# Fitting a nanobody to a DUF4258 protein

The surface this nanobody covers is formed by a strand near the target's N-terminus and the helices beside it, and it mixes exposed backbone with hydrophobic and charged side chains. The target is a DUF4258 domain-containing protein from Thermofilum adornatum.

Target sequence: MGYKIRLTKHAMERMALRAISLSELELALSGDPSYRDKTGAEIYVKKLKDYSLIVIVNKIDDILKVITVYKARKVDKLIRNKLRKGLWEKLK

Starting nanobody (VHH): DVQLVESGGGLVQAGGSLGLSCAASGTIISGNTVGWYRQAPGKQREMVATSLPGGTLIYADSAKGRFTISRDNAKNTVYLQMNSLKPEDTAVYYCNYERRLSRGSSLNYWGQGTQVTVSS

Backbone model:
């Protein structure tokens, strides 16, 4: 199923700076979100070979508005810290 | 050889509409990523709209409901319909075709561009 993804100029600039492709972004967003932050934004985590992608999204109807995207090499540690500090909550 | 030829650019007043097309040869666009980028003088080229093989559409937030990407696989052509144009949309618009390779890399092909100028 196809859906619409909306990227801010800032998010596009960060993707270019960090060499994150649109295909990688689509792959990360193809599954379900794994966490939610305190603002209600949904967090997608996609483990790849050399790093993980973390994508923070506001969902508006059937549009995924990407707030930010970044690479993480020690993603399990990052997640544990976010959960321990109450910054993120796990989704099912 | 892959060749991409953009057309449809021109001068239009703010609030107007313009339809761009990109004819591809030397490849088929079905099953591949195609999109539109733009570059204003002194600025970096930026994505405007992308159509991924599975039907996912990606838009720059600056296009916010004003632009629509579409394909005609029979004509091997990709389109960009631009409505409610603003002076800030003034740029050279480029068609992009991305062919994925093994191991996660890709090749990108670009047209020579078509100028869109929006007067206030």
């Amino acid at each position: 199923m196809g859906y619409k993804i909306r990227l801010t100029k800032h998010a596009m600039e960060r993707m270019a700076l960090r060499a994150i492709s649109l295909s990688e972004l689509e792959l990360a967003l193809s599954g379900d979100p794994s966490y939610r932050d305190k603002t209600g934004a949904e967090i997608y985590v996609k483990k790849l070979k050399d790093y993980s992608l973390i994508v923070i999204v506001n969902k508006i109807d059937d549009i995924l508005k990407v707030i930010t995207v970044y690479k993480a090499r020690k993603v399990d540690k990052l997640i544990r810290n976010k959960l321990r500090k109450g910054l993120w909550e796990k989704l099912k | 050889d892959v060749q991409l030829v953009e057309s449809g650019g021109g001068l239009v007043q703010a609030g107007g509409s313009l339809g761009l097309s990109c004819a591809a040869s030397g490849t088929i666009i079905s099953g591949n990523t195609v999109g539109w980028y733009r570059q204003a003088p002194g600025k970096q080229r930026e994505m405007v709209a992308t159509s991924l093989p599975g039907g996912t559409l990606i838009y720059a937030d600056s296009a916010k409901g004003r632009f629509t990407i579409s394909r005609d696989n029979a004509k091997n052509t990709v389109y960009l319909q631009m409505n409610s144009l603003k002076p800030e949309d003034t740029a050279v618009y480029y068609c992009n075709y991305e062919r994925r390779l093994s191991r996660g890399s890709s090749l990108n092909y670009w047209g020579q561009g078509t100028q869109v100028t929006v007067s206030s």

All structures and binding effects described here are predicted by computer, and none is measured in a laboratory.

At the start, L57 and Y59 in the binder's CDR2 and D61 in its framework form backbone hydrogen bonds along the target strand at I5 and L7. Binder I58 lies against target I5, L7 and L22, while binder L52 and T56 meet target E26.

Numbering is sequential along each chain and follows no antibody scheme. Below, residues belong to the binder unless marked as the target's. Each step makes replacements in the parent sequence, meaning the best design so far.

## 1. L52R

Is the binder predicted to bind the target better with L52R?

No, far worse. L52 rests against target E26, and with arginine the binder has no reliable placement. A salt bridge might seem attractive here, but the long, charged side chain may not fit the space.

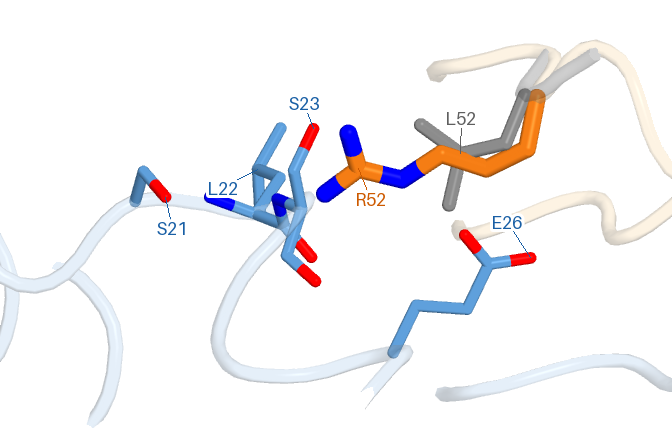
L52R laid onto the earlier pose near target L22, S23 and E26, with the old side chain gray, the new one orange and target residues blue. In every panel, a dashed line is a polar contact in that particular model; the description keeps to bonds found in a majority of the models.

## 2. T56K

Does T56K compromise predicted binding relative to the parent sequence?

No, it roughly matches it. Lysine gives up threonine's hydrogen bond to target E26, still touches target I5 and E26, and gains a hydrogen bond to the backbone of target Y3. D61 loses contact with target T8. Gains and losses may cancel, and T56 stays.

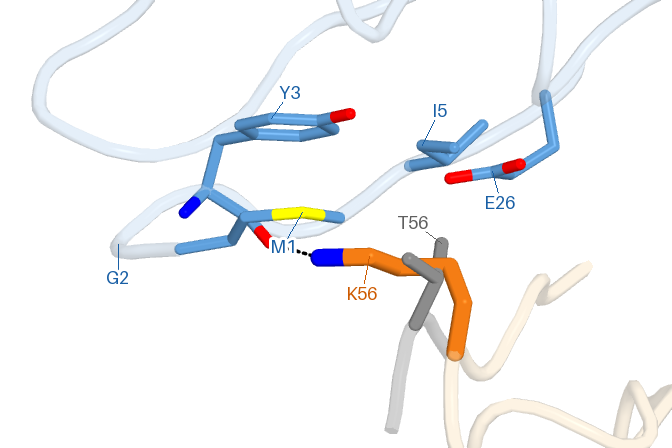
T56K beside target Y3, I5 and E26.

## 3. L52H

Will the target be bound less tightly after L52H?

Yes, far less tightly, by prediction. Histidine replaces the leucine next to target E26, and no dependable complex emerges. A rigid, polar ring seems a poor substitute for an aliphatic chain here.

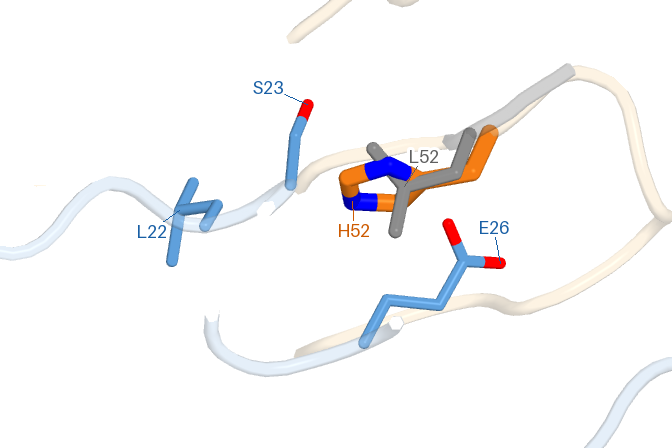
L52H laid onto the earlier pose, with target L22, S23 and E26.

## 4. G54S

Does G54S leave the target bound more firmly than the parent sequence does?

Yes, more firmly in the model. Glycine makes no steady contact, whereas serine hydrogen-bonds to target E26. A small hydroxyl suits a carboxylate, which probably explains the gain despite D61 losing contact with target T8. G54S joins the parent sequence.

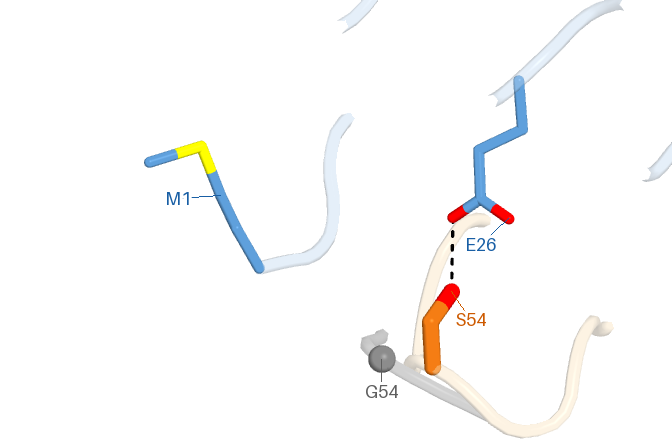
G54S with target M1 and E26.

## 5. I58W/Y59D/R100T

Does the binder bind the target better with I58W/Y59D/R100T?

No, predicted binding is worse. W58 keeps isoleucine's contacts and adds target L25 and E26, while D59 keeps the backbone pairing and forms salt bridges with target K4 and R6. However, T100 in CDR3 loses arginine's hydrogen bond to target S23, T56 no longer nestles against target E26, and D61 loses its salt bridge to target R6. The new contacts may come at the expense of established ones.

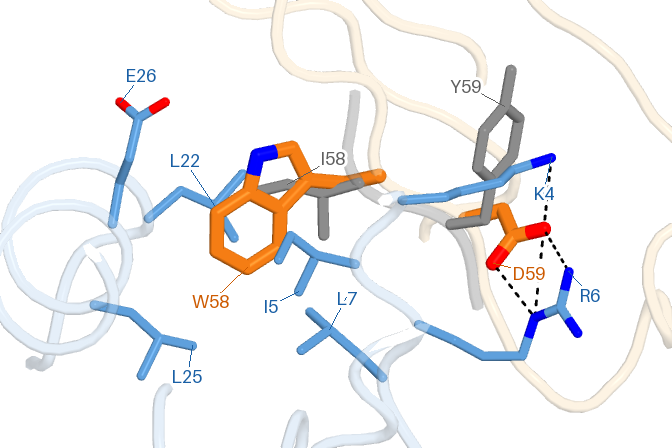
I58W and Y59D with target K4, I5, R6, L7, L22, L25 and E26.

## 6. L52M/G104S/L107E

Does L52M/G104S/L107E compromise binding relative to the parent sequence?

No, it is a predicted improvement. Where leucine meets only target E26, methionine also lies against target L22 and S23. Positions 104 and 107 in CDR3 make no steady contact before or after. Flexible methionine fitting along the helix is a plausible cause, though no variant isolates it. All three replacements are carried forward.

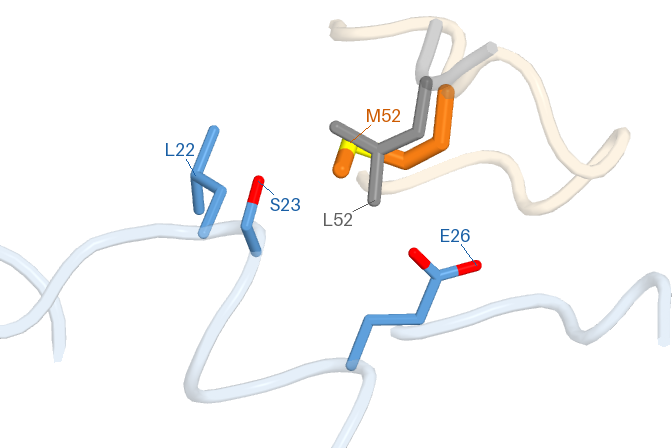
L52M beside target L22, S23 and E26.

## 7. M52T/L57Y/R100T

Will the target be bound less tightly after M52T/L57Y/R100T?

Yes, the computed binding is much weaker. T52 hydrogen-bonds to target E26 but no longer reaches target L22 or S23. Y57 keeps the parent's backbone bonds to target Y3 and I5, while T100 loses a faint contact with target S21 and S23. The parent's hydrogen bond from T56 to the backbone of target Y3 also goes. Reduced coverage of the helix may contribute.

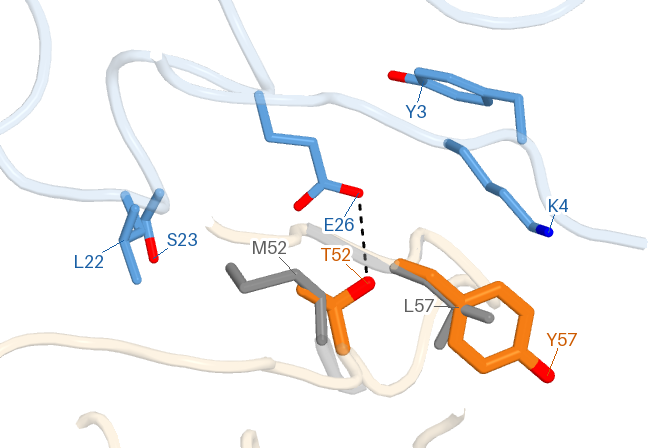
L57Y and M52T with target Y3, K4, L22, S23 and E26.

## 8. S54L/L57N/I58V

Is the target held more firmly with S54L/L57N/I58V than with the parent sequence?

No, far less firmly in the prediction. L54 touches target E26, but its side chain cannot hydrogen-bond to it. N57 pairs only with target I5, the shorter V58 misses target L22, and T56 loses its hold on target Y3. Both strand and helix contacts suffer, so no single replacement can be blamed.

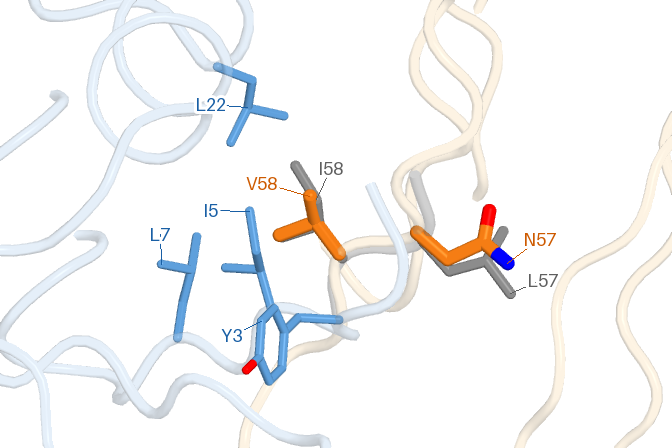
I58V and L57N with target Y3, I5, L7 and L22.

## 9. S54A/T56W/L57M

Is binding expected to be better with S54A/T56W/L57M?

No, much worse. W56 extends to target L29, S30 and L64, M57 adds target K4, and D61 regains target T8. Yet positions 54 and 56 both lose their hydrogen bonds to target E26, position 56 loses its bond to target Y3, and framework M47 leaves target L7. Extra bulk apparently cannot make up for these losses.

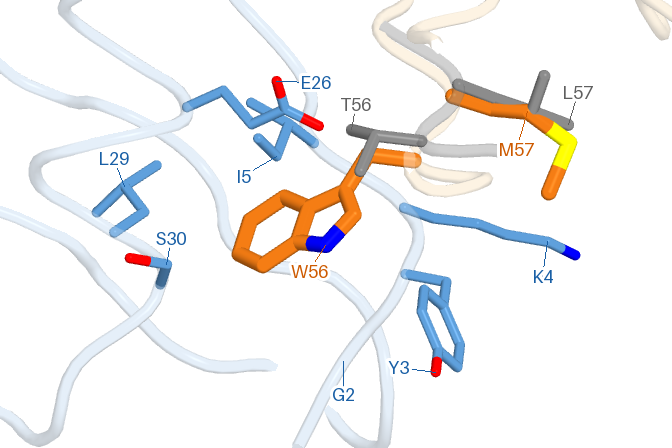
T56W and L57M with target Y3, K4, I5, E26, L29 and S30.

## 10. S54G/L57I/E98Q

Does S54G/L57I/E98Q compromise modelled binding?

Yes, severely, and the binder finds no convincing position. Glycine removes the hydroxyl that bonds to target E26, isoleucine puts a branch next to the paired backbone, and E98 has no steady target contact to lose. The starting design docks with G54, so the missing hydroxyl seems an incomplete explanation.

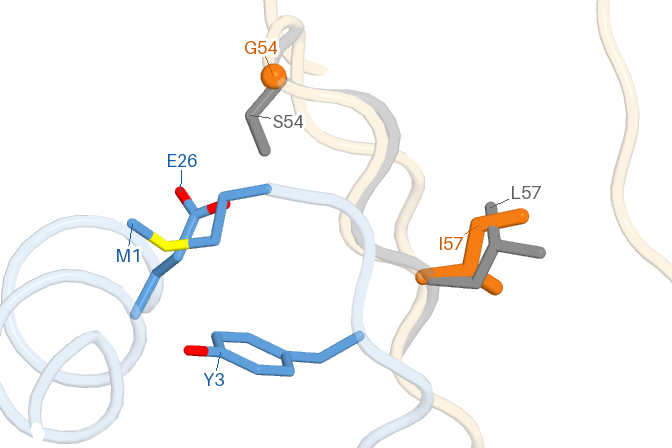
L57I and S54G laid onto the earlier pose, with target M1, Y3 and E26.

## 11. G55I

Will the target be bound less tightly after G55I?

Yes, less tightly in the model. Glycine only grazes target G2 and Y3. Isoleucine makes fuller contact with target G2, but T56 loses its hydrogen bond to the backbone of target Y3. Glycine may allow a loop shape that a branched residue resists.

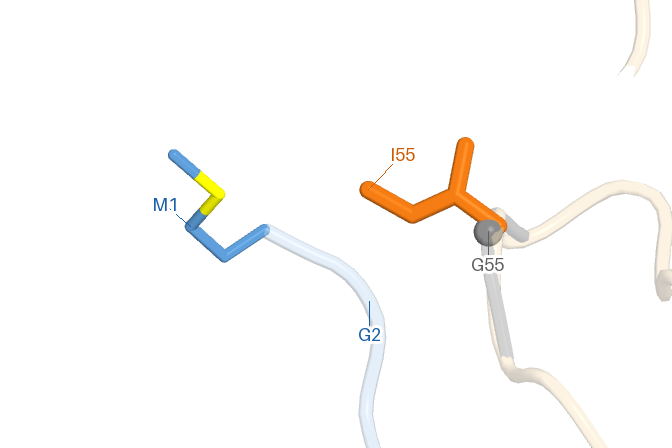
G55I near target M1 and G2.

## 12. T56I/I58L/Y59L

Does T56I/I58L/Y59L give a firmer hold than the parent sequence?

No, the predicted hold is far weaker, with no trustworthy arrangement of the complex. I56 lacks the hydroxyl of threonine, which bonds to target Y3 and E26. L58 reshapes the side chain facing target I5, L7 and L22, and L59 alters a strand-pairing residue. Their effects cannot be separated here.

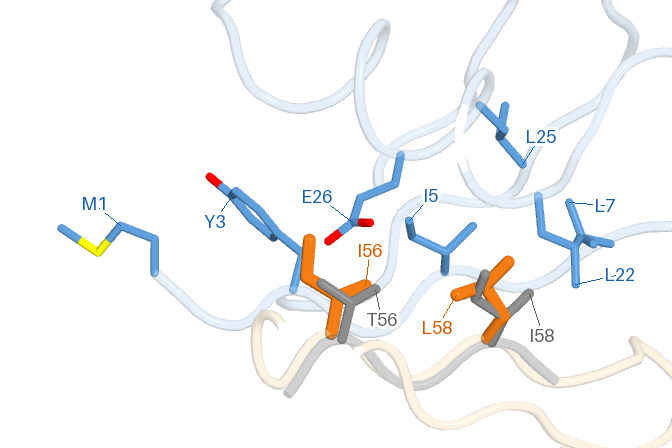
T56I and I58L with target Y3, I5, L7, L22 and E26.

## 13. T50V/S54T/L57W

Does the binder bind the target better with T50V/S54T/L57W?

No, it is predicted to bind about the same. V50 still meets target L22, T54 keeps the hydrogen bond to target E26 while also resting against it, and W57 preserves the backbone bonds to target Y3 and I5. Each replacement seems to retain the feature its position uses. The parent sequence stays unchanged.

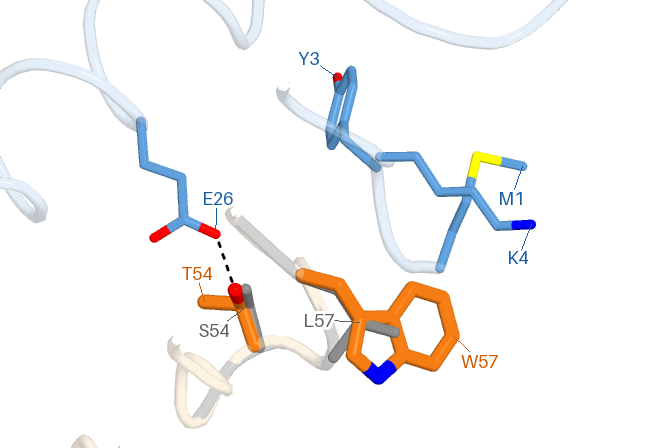
L57W and S54T with target Y3, K4 and E26.

## 14. I58L

Does I58L compromise binding relative to the parent sequence?

Yes, computed binding weakens. Isoleucine touches target I5, L7 and L22, but leucine keeps only target I5. The two are isomers of similar hydrophobicity, so this patch appears sensitive to where the side chain branches.

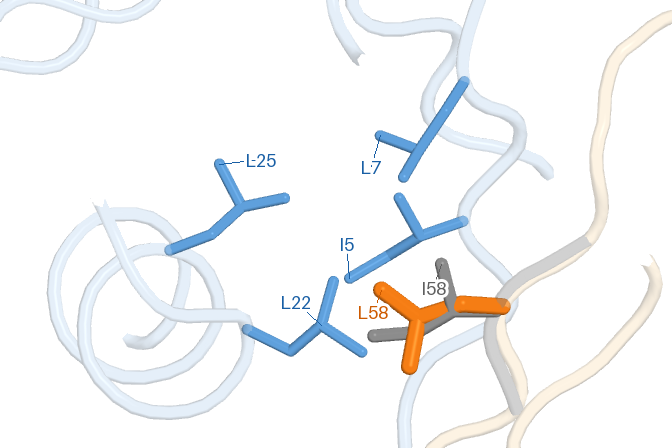
I58L with target I5, L7, L22 and L25.

## 15. L57Q

Will the target be bound less tightly after L57Q?

No, about equally tightly, by prediction. Glutamine makes the same backbone bonds to target Y3 and I5 as leucine. This position works through its main chain, which probably explains why a polar replacement is tolerated. L57 stays in the parent sequence.

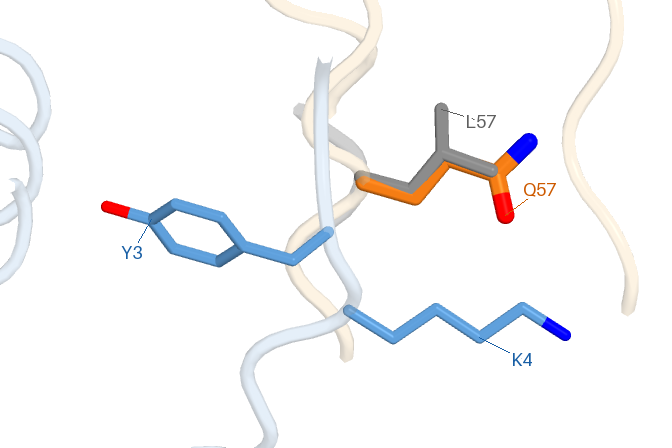
L57Q beside target Y3 and K4.

## 16. T56M/R100Y/R103Y

Does T56M/R100Y/R103Y leave the target bound more firmly?

No, less firmly in the model. The CDR3 arginines only skim the target, whereas Y100 and Y103 add hydrogen bonds to target S23 and S21, respectively, and between them cover target S21, S23 and L27. D61 also regains target T8. M56, however, loses threonine's hydrogen bonds to target Y3 and E26, which may outweigh those gains.

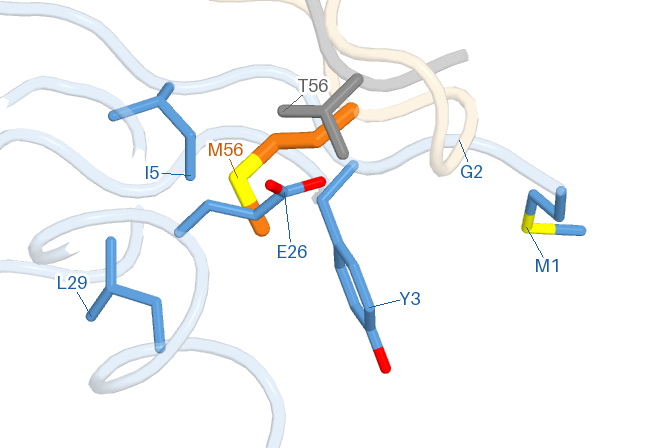
T56M with target Y3, I5, E26 and L29.

## 17. M52L/L57I/I58Y

Is the binder predicted to bind better with M52L/L57I/I58Y?

No, far worse, and its placement becomes uncertain. L52 is compatible with docking in earlier designs, so suspicion falls more on the large, polar Y58 facing target I5, L7 and L22, or on I57 in the paired strand. Neither is tested alone.

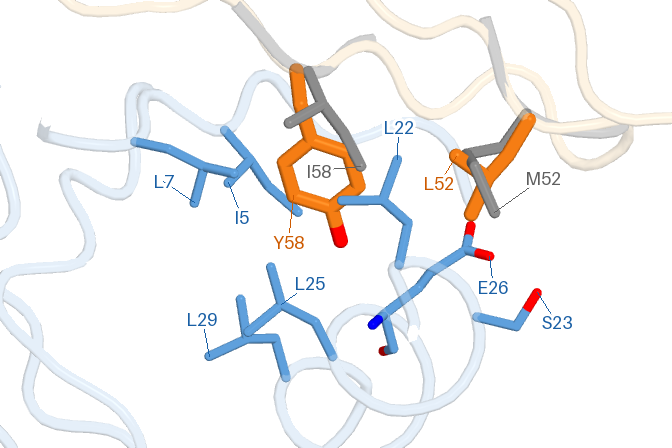
I58Y and M52L laid onto the earlier pose, with target I5, L7, L22, S23 and E26.

## 18. S54A/G55F/I58V

Does S54A/G55F/I58V compromise expected binding?

Yes, it does. A54 trades the hydrogen bond to target E26 for a backbone bond with target G2. F55, like glycine, hardly meets target G2 and Y3, and V58 loses target L22. The two lost helix contacts are plausible causes.

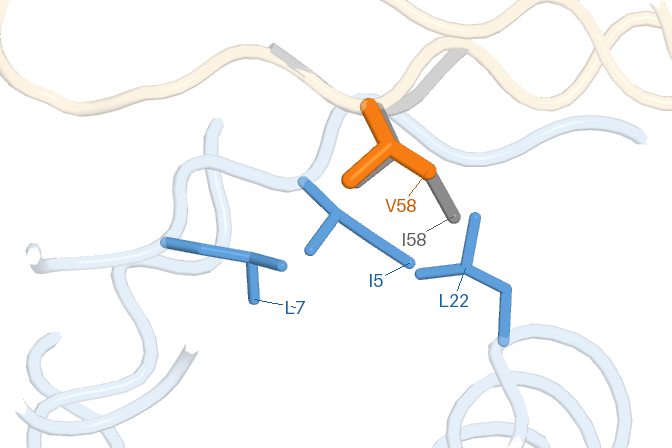
I58V with target I5, L7 and L22.

## 19. M52H/T56L/R103M

Will the target be bound less tightly after M52H/T56L/R103M?

Yes, far less tightly in the prediction, which yields no credible complex. H52 replaces the methionine lying along the target helix, and L56 has no hydroxyl to offer target Y3 or E26. R103 has only glancing contacts with target E24 and L48 to lose. Step 3 suggests that histidine could be enough to cause the drop.

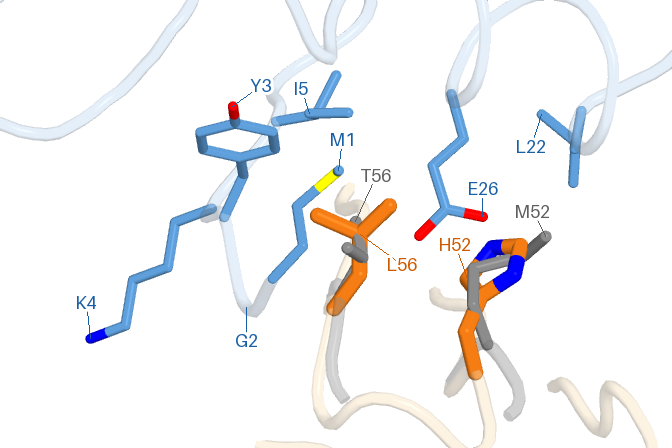
T56L and M52H laid onto the earlier pose, with target Y3, I5, L22 and E26.

## What this target wants from a binder

The best design is the one from step 6, carrying G54S/L52M/G104S/L107E. It is predicted to bind far better than the starting nanobody, with moderate confidence in the modelled interface.

Final sequence: DVQLVESGGGLVQAGGSLGLSCAASGTIISGNTVGWYRQAPGKQREMVATSMPSGTLIYADSAKGRFTISRDNAKNTVYLQMNSLKPEDTAVYYCNYERRLSRSSSENYWGQGTQVTVSS

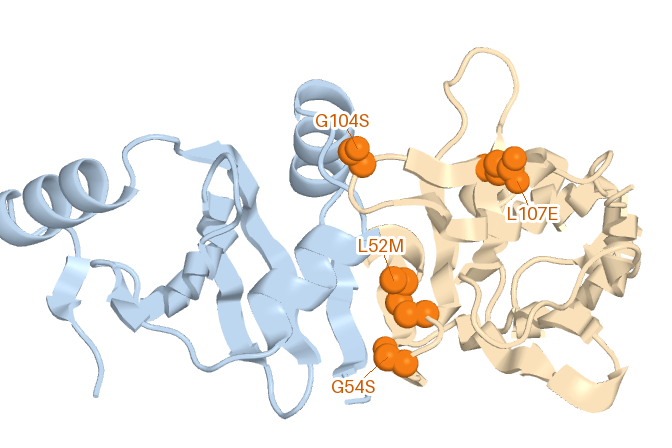
The final complex, with the target pale blue, the binder pale orange and side chains that differ from the start as orange spheres.

The predictions favor a binder that pairs its backbone with target Y3, I5 and L7, here through L57, Y59 and D61. Position 57 accepts glutamine, and tryptophan in one combination, while its other replacements appear only in combinations that fare far worse. The framework adds M47 and A60 against target M12, and salt bridges from D61 to target R6 and K65. Binder K64 sits near the like-charged target R6, a possible repulsion that no step tests.

The hydrophobic patch of target I5, L7 and L22 favors isoleucine at 58, supported by threonine or valine at 50. Around target E26, the favored arrangement is a flexible, nonpolar methionine at 52, a small hydroxyl residue at 54, glycine at 55 and threonine at 56.

The predictions argue against arginine or histidine at 52, isoleucine at 55 and even the conservative leucine at 58. They also disfavor combinations that give up the hydrogen bonds to target E26, even when larger side chains add contacts elsewhere.